# Reshaping a minibinder for a bacterial efflux pump protein

The target is a bacterial RND efflux pump membrane fusion protein with a barrel-sandwich domain, and its sequence here may cover just one domain.

Target: MSLLRLSSILLCFSLAFAKEIKVYAIVEGQVKKVYVKEGDKVKVGNVLVEIDPTLYITRRESLSAELESQKLNLEKVERDFKRYEELFNRDLLSKSEYEDWKNRYERERSRYISLQAQVERINKLIEYCTLRAPTNGVIRKVLIREGSFVNGTMIPQTLLIMEER

Starting binder, 78 residues: SKEEKEYLKAYNKMQQAIKNGTAEEIVDAFTDAAKVYPSNYFNPMADELLFDIKEQKILDEKTIKKIKKNIKKVFEEQ

Folding the sequences together gives this model.
């Protein structure tokens, strides 16, 4: 193997630069636990930082109770609408009365769908409280500690820096 | 810092467009913000803002899908 070919191989390796990845806060809250320190090797999906999710969890409990109540309400209104739809189809209900019942059903269904979406949203916010490694790599800097207040709602706040491997 | 000012500028442009702008201005503001923000930060932020936009009926579903498509395209070109 000539010296030139060995030099070319080494040059190819030296052009493979490590990629820095900044891990940002997406939510606002206090850091509950930091699972890593500078120099740690991590794999994709490893937990790096946990922000206290308690306020989001309590909000989810409230929304879930409201969703369950609305589910029961929607089931009742749906049964009522199905009966009135049958009467309308048999010419036993005026068009105006039918439309009133249909509109009530559609309103309650829309309310139910909105509550489902709100629960899904809060589940995402809880998920964002647990920050995980996006790739395999090495932790280079940790910029926060347990008890730090973080706020990533408008500006990315860097919590740590890792090097992708 | 200069970087923080650029983020705030992009954020304020989106908020101004949502409050007072046309559908096209909102689309442009979100597309421009995607060019400024890191993708791993902006994707969830945009989802939250678009959820509120949908709930308040500021944009129709077609326009919201256009915004999501534009954001995805911007990040794929990086």

The site has two parts. In one, target Tyr24 and Ile26 join a loop running from Gly152 to Pro156, offering hydrophobic side chains and backbone hydrogen-bonding groups. The other is a more polar, helical stretch from target Ser114 to Tyr128.

All structures and effects on binding described here are inferred by computation, not observed in experiments. Each candidate is made from, and compared with, the best design so far, called the reference.

## 1. I18Y/P38T

Binder Ile18, in helix 1, has no stable target contact, while the binder's loop residue Pro38 rests against target Tyr24 and Pro156. The candidate is far less likely to bind, by the model, and is dropped. No reliable complex emerges. Losing proline's packing and rigidity is a plausible cause, but the two substitutions cannot be separated.

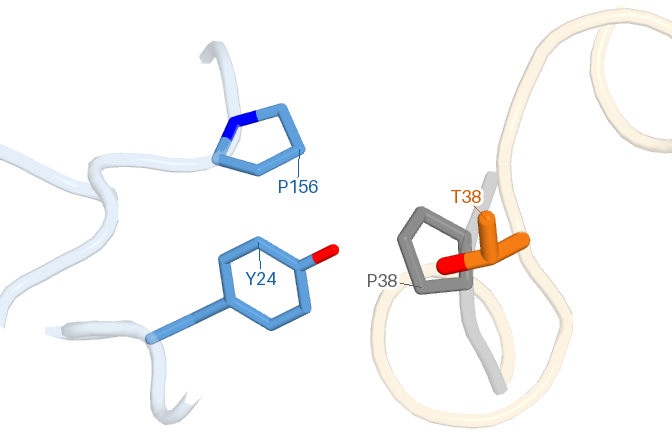
P38T beside target Tyr24 and Pro156, with the old side chain gray, the new one orange and target residues blue. The close-ups each come from a single predicted structure, whose polar contacts are dashed; the discussion ignores those that don't recur across predictions.

## 2. D52L

Binder Asp52, in helix 3, forms a salt bridge with target Arg121. Leucine is predicted to be harmless but no advance, so the reference stays. Leu52 makes no lasting contact, suggesting that this design can spare the bridge.

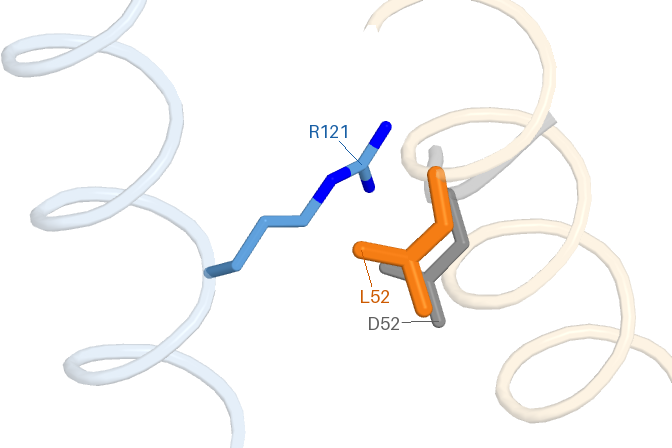
D52L with target Arg121.

## 3. K5L/V74I

Neither binder Lys5, in helix 1, nor Val74, in helix 4, steadily touches the target. The candidate is about level by the score and is not kept. The new side chains also stay out of the interface, which probably explains the tie.

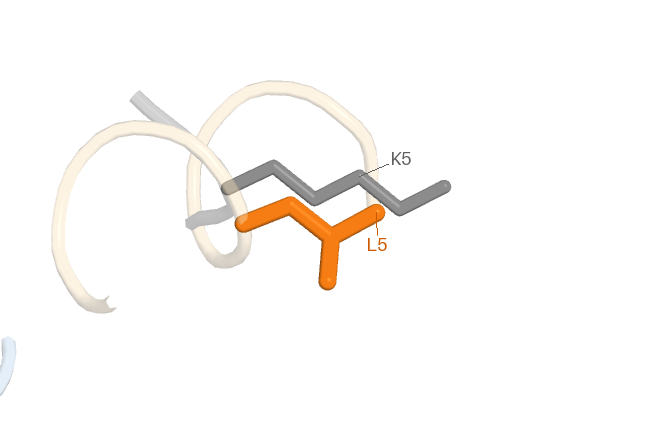
K5L, with no target residue near enough to draw.

## 4. L8I

Binder Leu8, in helix 1, lies against target Ile155. The substitution is expected to enhance affinity, and this candidate becomes the reference. Ile8 reaches both target Met154 and Ile155, so its branching may fit the loop better. Meanwhile, binder Met45 leaves target Met154, and binder Tyr41 loses its hydrogen bond to the target Ile155 backbone.

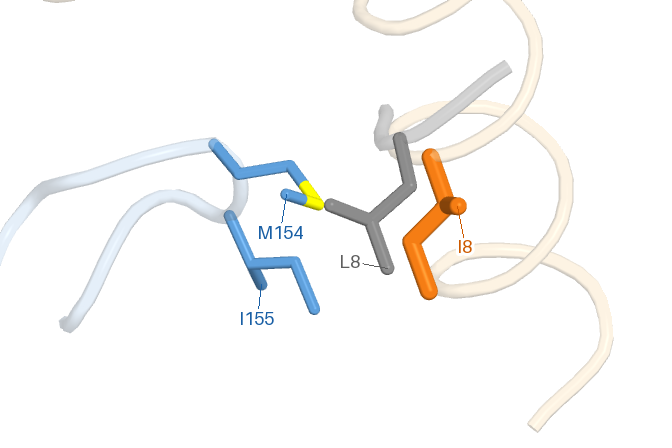
L8I with target Met154 and Ile155.

## 5. N40I

Binder Asn40, in helix 3, hydrogen-bonds to the backbone of target Lys22 and leans on Tyr24. The modelled interface deteriorates sharply, and Asn40 stays. Ile40 still meets target Tyr24, and binder Tyr41 gains target Ile26, but the hydrogen bond is gone. A bulky, nonpolar group may sit poorly beside that polar backbone.

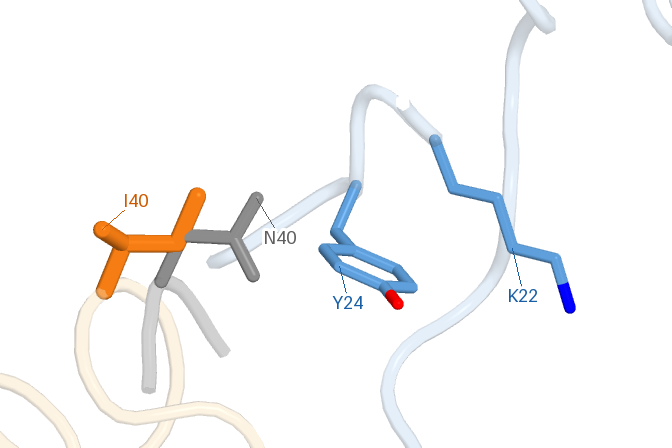
N40I with target Lys22 and Tyr24.

## 6. E55Q

Further along helix 3, binder Glu55 hydrogen-bonds to target Ser114. Glutamine is inferior by the score and is set aside. It only grazes target Ser114 and Ala117, perhaps because a neutral amide accepts hydrogen bonds less strongly than a carboxylate.

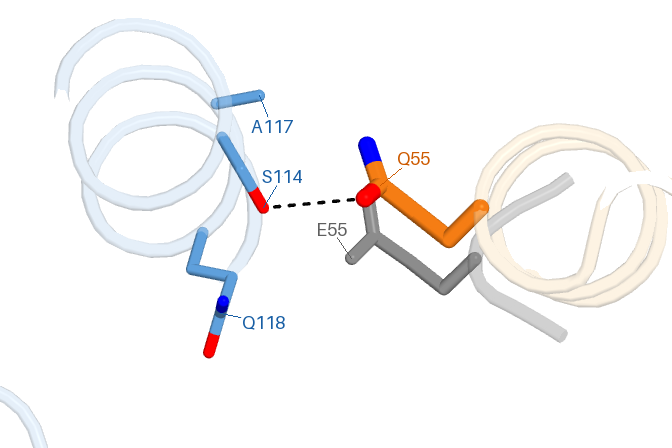
E55Q with target Ser114, Ala117 and Gln118.

## 7. P44K

Binder Pro44, in helix 3, sits against target Ile26 and Tyr128. Lysine is predicted to be harmful, leaving the reference unchanged. Lys44 keeps both partners, but binder Tyr41 shifts a backbone hydrogen bond from target Met154 to Thr153 and loses its packing with Ile155. The cost may therefore be indirect.

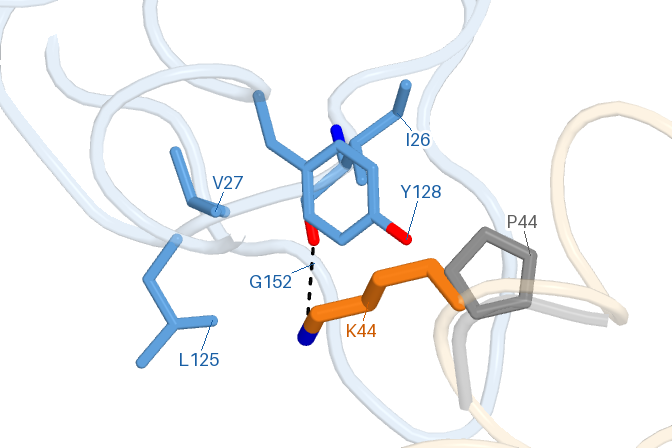
P44K among target residues including Ile26 and Tyr128.

## 8. Y41H

Binder Tyr41 nestles among target Tyr24, Gly152, Ile155 and Pro156, hydrogen-bonding to the backbone of Gly152 and Met154. Expected affinity is essentially unchanged, and tyrosine stays. His41 keeps most of the packing and bonds to the backbone of target Gly152 and Thr153, so another polar aromatic ring can apparently serve.

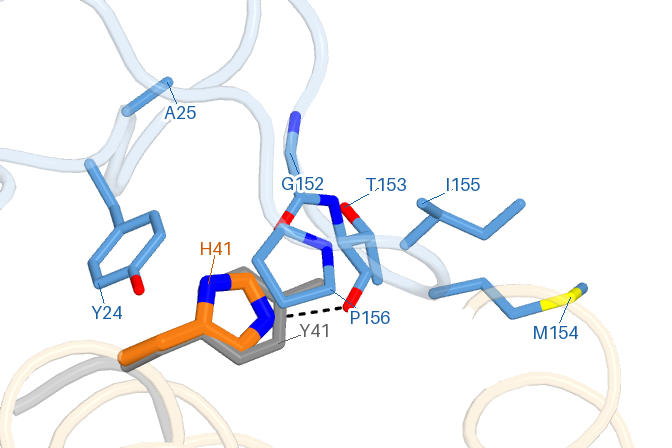
Y41H with target Tyr24, Ala25 and Gly152 through Pro156.

## 9. I8S/N40Q

Binder Ile8 covers target Met154 and Ile155, while binder Asn40 engages target Lys22 and Tyr24. Together the substitutions are expected to reduce affinity, and neither is kept. Ser8 only brushes isoleucine's partners, and Gln40 scarcely reaches target Ile26. Lost hydrophobic packing, the lost hydrogen bond or both could be responsible.

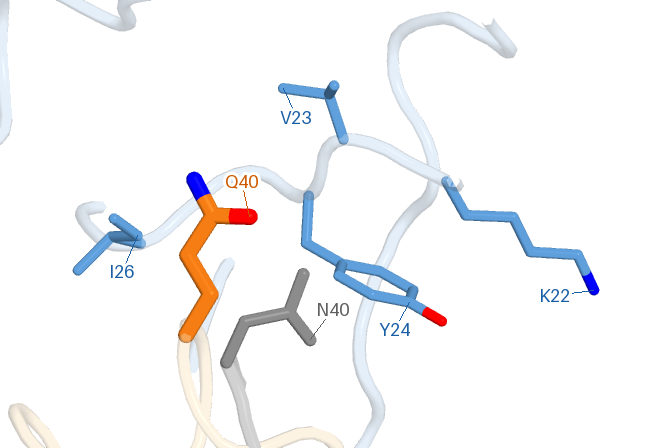
N40Q with target Lys22, Val23, Tyr24 and Ile26.

## 10. E4Y/Y37V

Binder Glu4, in helix 1, touches target Ile155. Tyr37, in a binder loop, lies against target Met154 and Pro156 and hydrogen-bonds to the Met154 backbone. The candidate is far inferior by the score and is discarded. The model cannot place it reliably, and this pair alone does not show which substitution is at fault.

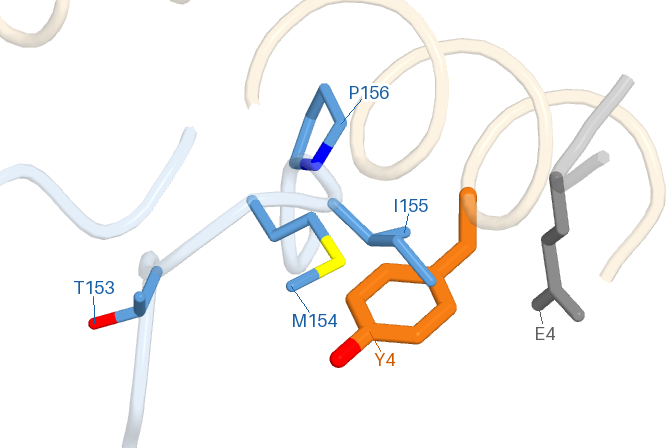
E4Y laid onto the earlier design's pose, with target Thr153 through Pro156.

## 11. Y7G

Binder Tyr7, in helix 1, presses against target Ile155 and Pro156. Glycine is predicted to be very harmful and is rejected. No convincing bound arrangement remains. Removing the ring probably strips away packing, and glycine may also loosen the helix.

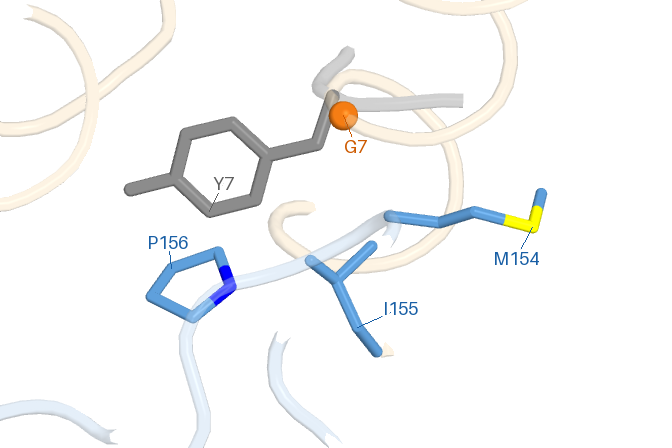
Y7G with target Met154, Ile155 and Pro156.

## 12. Y37V

This candidate changes only binder Tyr37, the partner of target Met154 and Pro156. By the model it is much less likely to bind, so tyrosine stays. Again there is no dependable complex. Valine lacks tyrosine's reach and hydroxyl, and this substitution could suffice to explain candidate 10, leaving the effect of E4Y unknown.

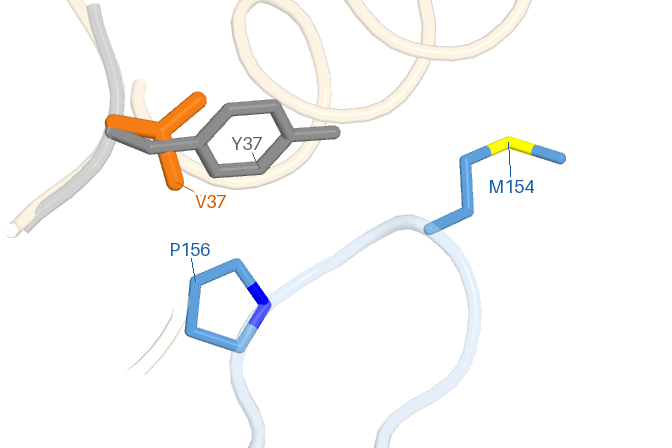
Y37V laid onto the earlier design's pose, with target Met154 and Pro156.

## 13. D52L

Binder Asp52, still paired with target Arg121, again becomes leucine, now alongside Ile8. The modelled interface deteriorates, and the reference holds. Leu52 hardly touches the arginine. The salt bridge may matter more here than in candidate 2, though the contacts do not show why.

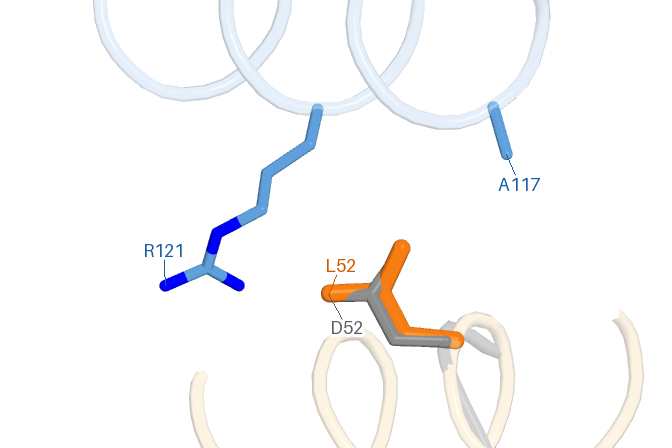
D52L with target Ala117 and Arg121, the old binder laid onto the new pose.

## 14. D52K

Lysine reverses the charge of binder Asp52, the salt-bridge partner of target Arg121. This is expected to reduce affinity and is not adopted. Lys52 puts a positive charge near the arginine, and repulsion plausibly outweighs the contacts that binder Tyr41 and Met45 regain with the target loop.

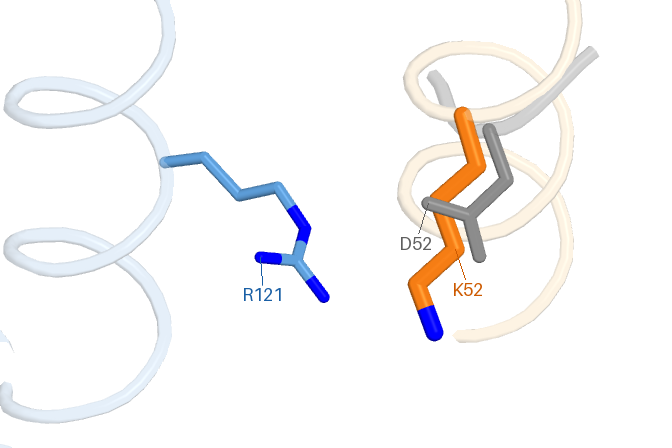
D52K with target Arg121.

## 15. E55R

Arginine replaces binder Glu55, which hydrogen-bonds to target Ser114. By the score the candidate is inferior, so glutamate remains. Arg55 only skims target Ser114 and Gln118, and binder Glu48 loses its salt bridge to target Arg121. Taken with E55Q, this suggests a preference for a carboxylate here.

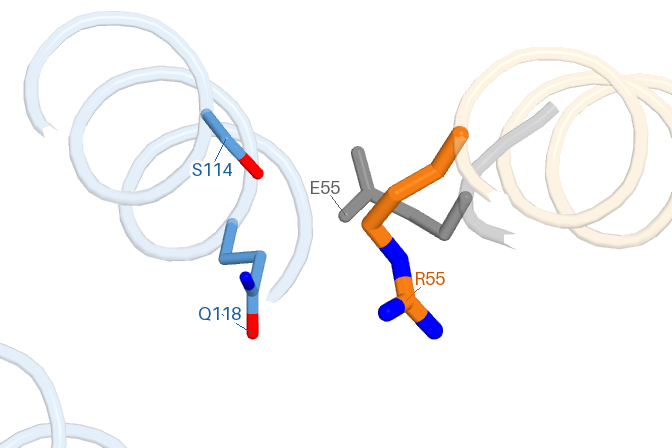
E55R with target Ser114 and Gln118.

## 16. N40S/E48L

Binder Asn40 contacts target Lys22 and Tyr24, while binder Glu48, also in helix 3, lies along target Arg121 and forms a salt bridge with it. The modelled interface improves, and both substitutions enter the reference.

Leu48 settles against target Lys124, Leu125 and Tyr128, whereas Ser40 has only glancing contact with target Lys22, Tyr24 and Ile26. Binder Tyr41 and Met45 recover their contacts with the target Ile155 backbone and Met154, respectively. Leucine's hydrophobic packing may drive the gain, with the small serine tolerated, but neither substitution is tested alone.

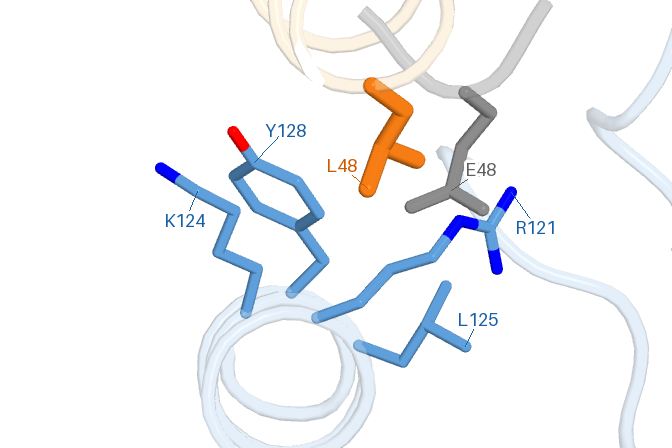
E48L with target Arg121, Lys124, Leu125 and Tyr128.

## 17. P44K

Binder Pro44, resting on target Ile26 and Tyr128, again becomes lysine, now alongside Ser40 and Leu48. The candidate is more likely to bind, by the model, and becomes the reference.

Lys44 retains both partners. Binder Tyr41 gains target Ile26 but loses its bond to the Ile155 backbone. Binder Glu55 adds packing and a hydrogen bond with target Gln118, while binder Phe51 leaves target Ala117. The reversal from candidate 7 suggests that N40S/E48L changes how helix 3 accommodates lysine.

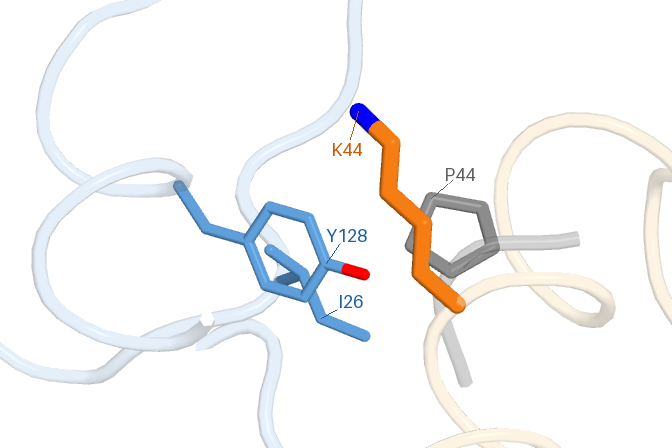
P44K with target Ile26 and Tyr128.

## The final design

The best design overall is candidate 17, which carries L8I/N40S/P44K/E48L. It is far superior to the start by the score, and its interface is predicted with confidence.

Final binder: SKEEKEYIKAYNKMQQAIKNGTAEEIVDAFTDAAKVYPSSYFNKMADLLLFDIKEQKILDEKTIKKIKKNIKKVFEEQ

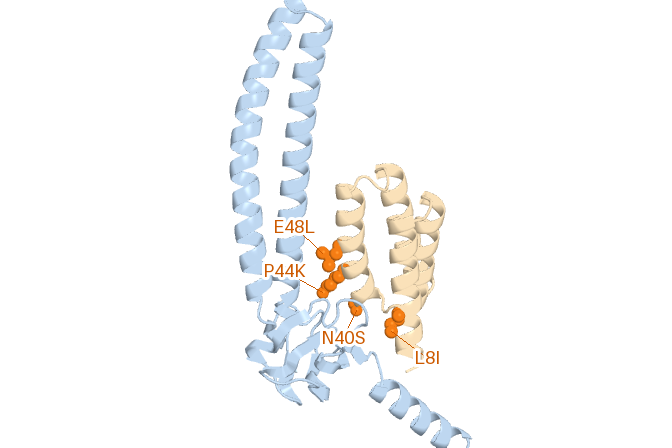
The final complex, with the target pale blue, the binder pale orange and side chains that differ from the start as orange spheres.

## What this target wants

Around target Tyr24 and the Gly152 to Pro156 loop, the predictions favor hydrophobic cover combined with hydrogen bonds to the backbone. The binder supplies these through Tyr7, Ile8, Tyr37, Pro38 and either tyrosine or histidine at 41. Shrinking Tyr7 to glycine or Tyr37 to valine is predicted to be very harmful. Position 40 appears to suit a small polar residue, and isoleucine there is best avoided.

Along the target helix, the predictions favor nonpolar packing flanked by acidic residues. In the final model, binder Leu48 meets target Leu125 and Tyr128, and binder Phe51 meets target Glu120 and Lys124. Binder Asp47 and Asp52 pair with target Lys124 and Arg121, respectively, while binder Glu55 bonds to target Ser114 and Gln118. Positions 47 and 51 are untested, but at 52 and 55 the model favors keeping carboxylates and avoiding positive charge. It favors lysine at 44 only in the company of Ser40 and Leu48, so those three are best carried together.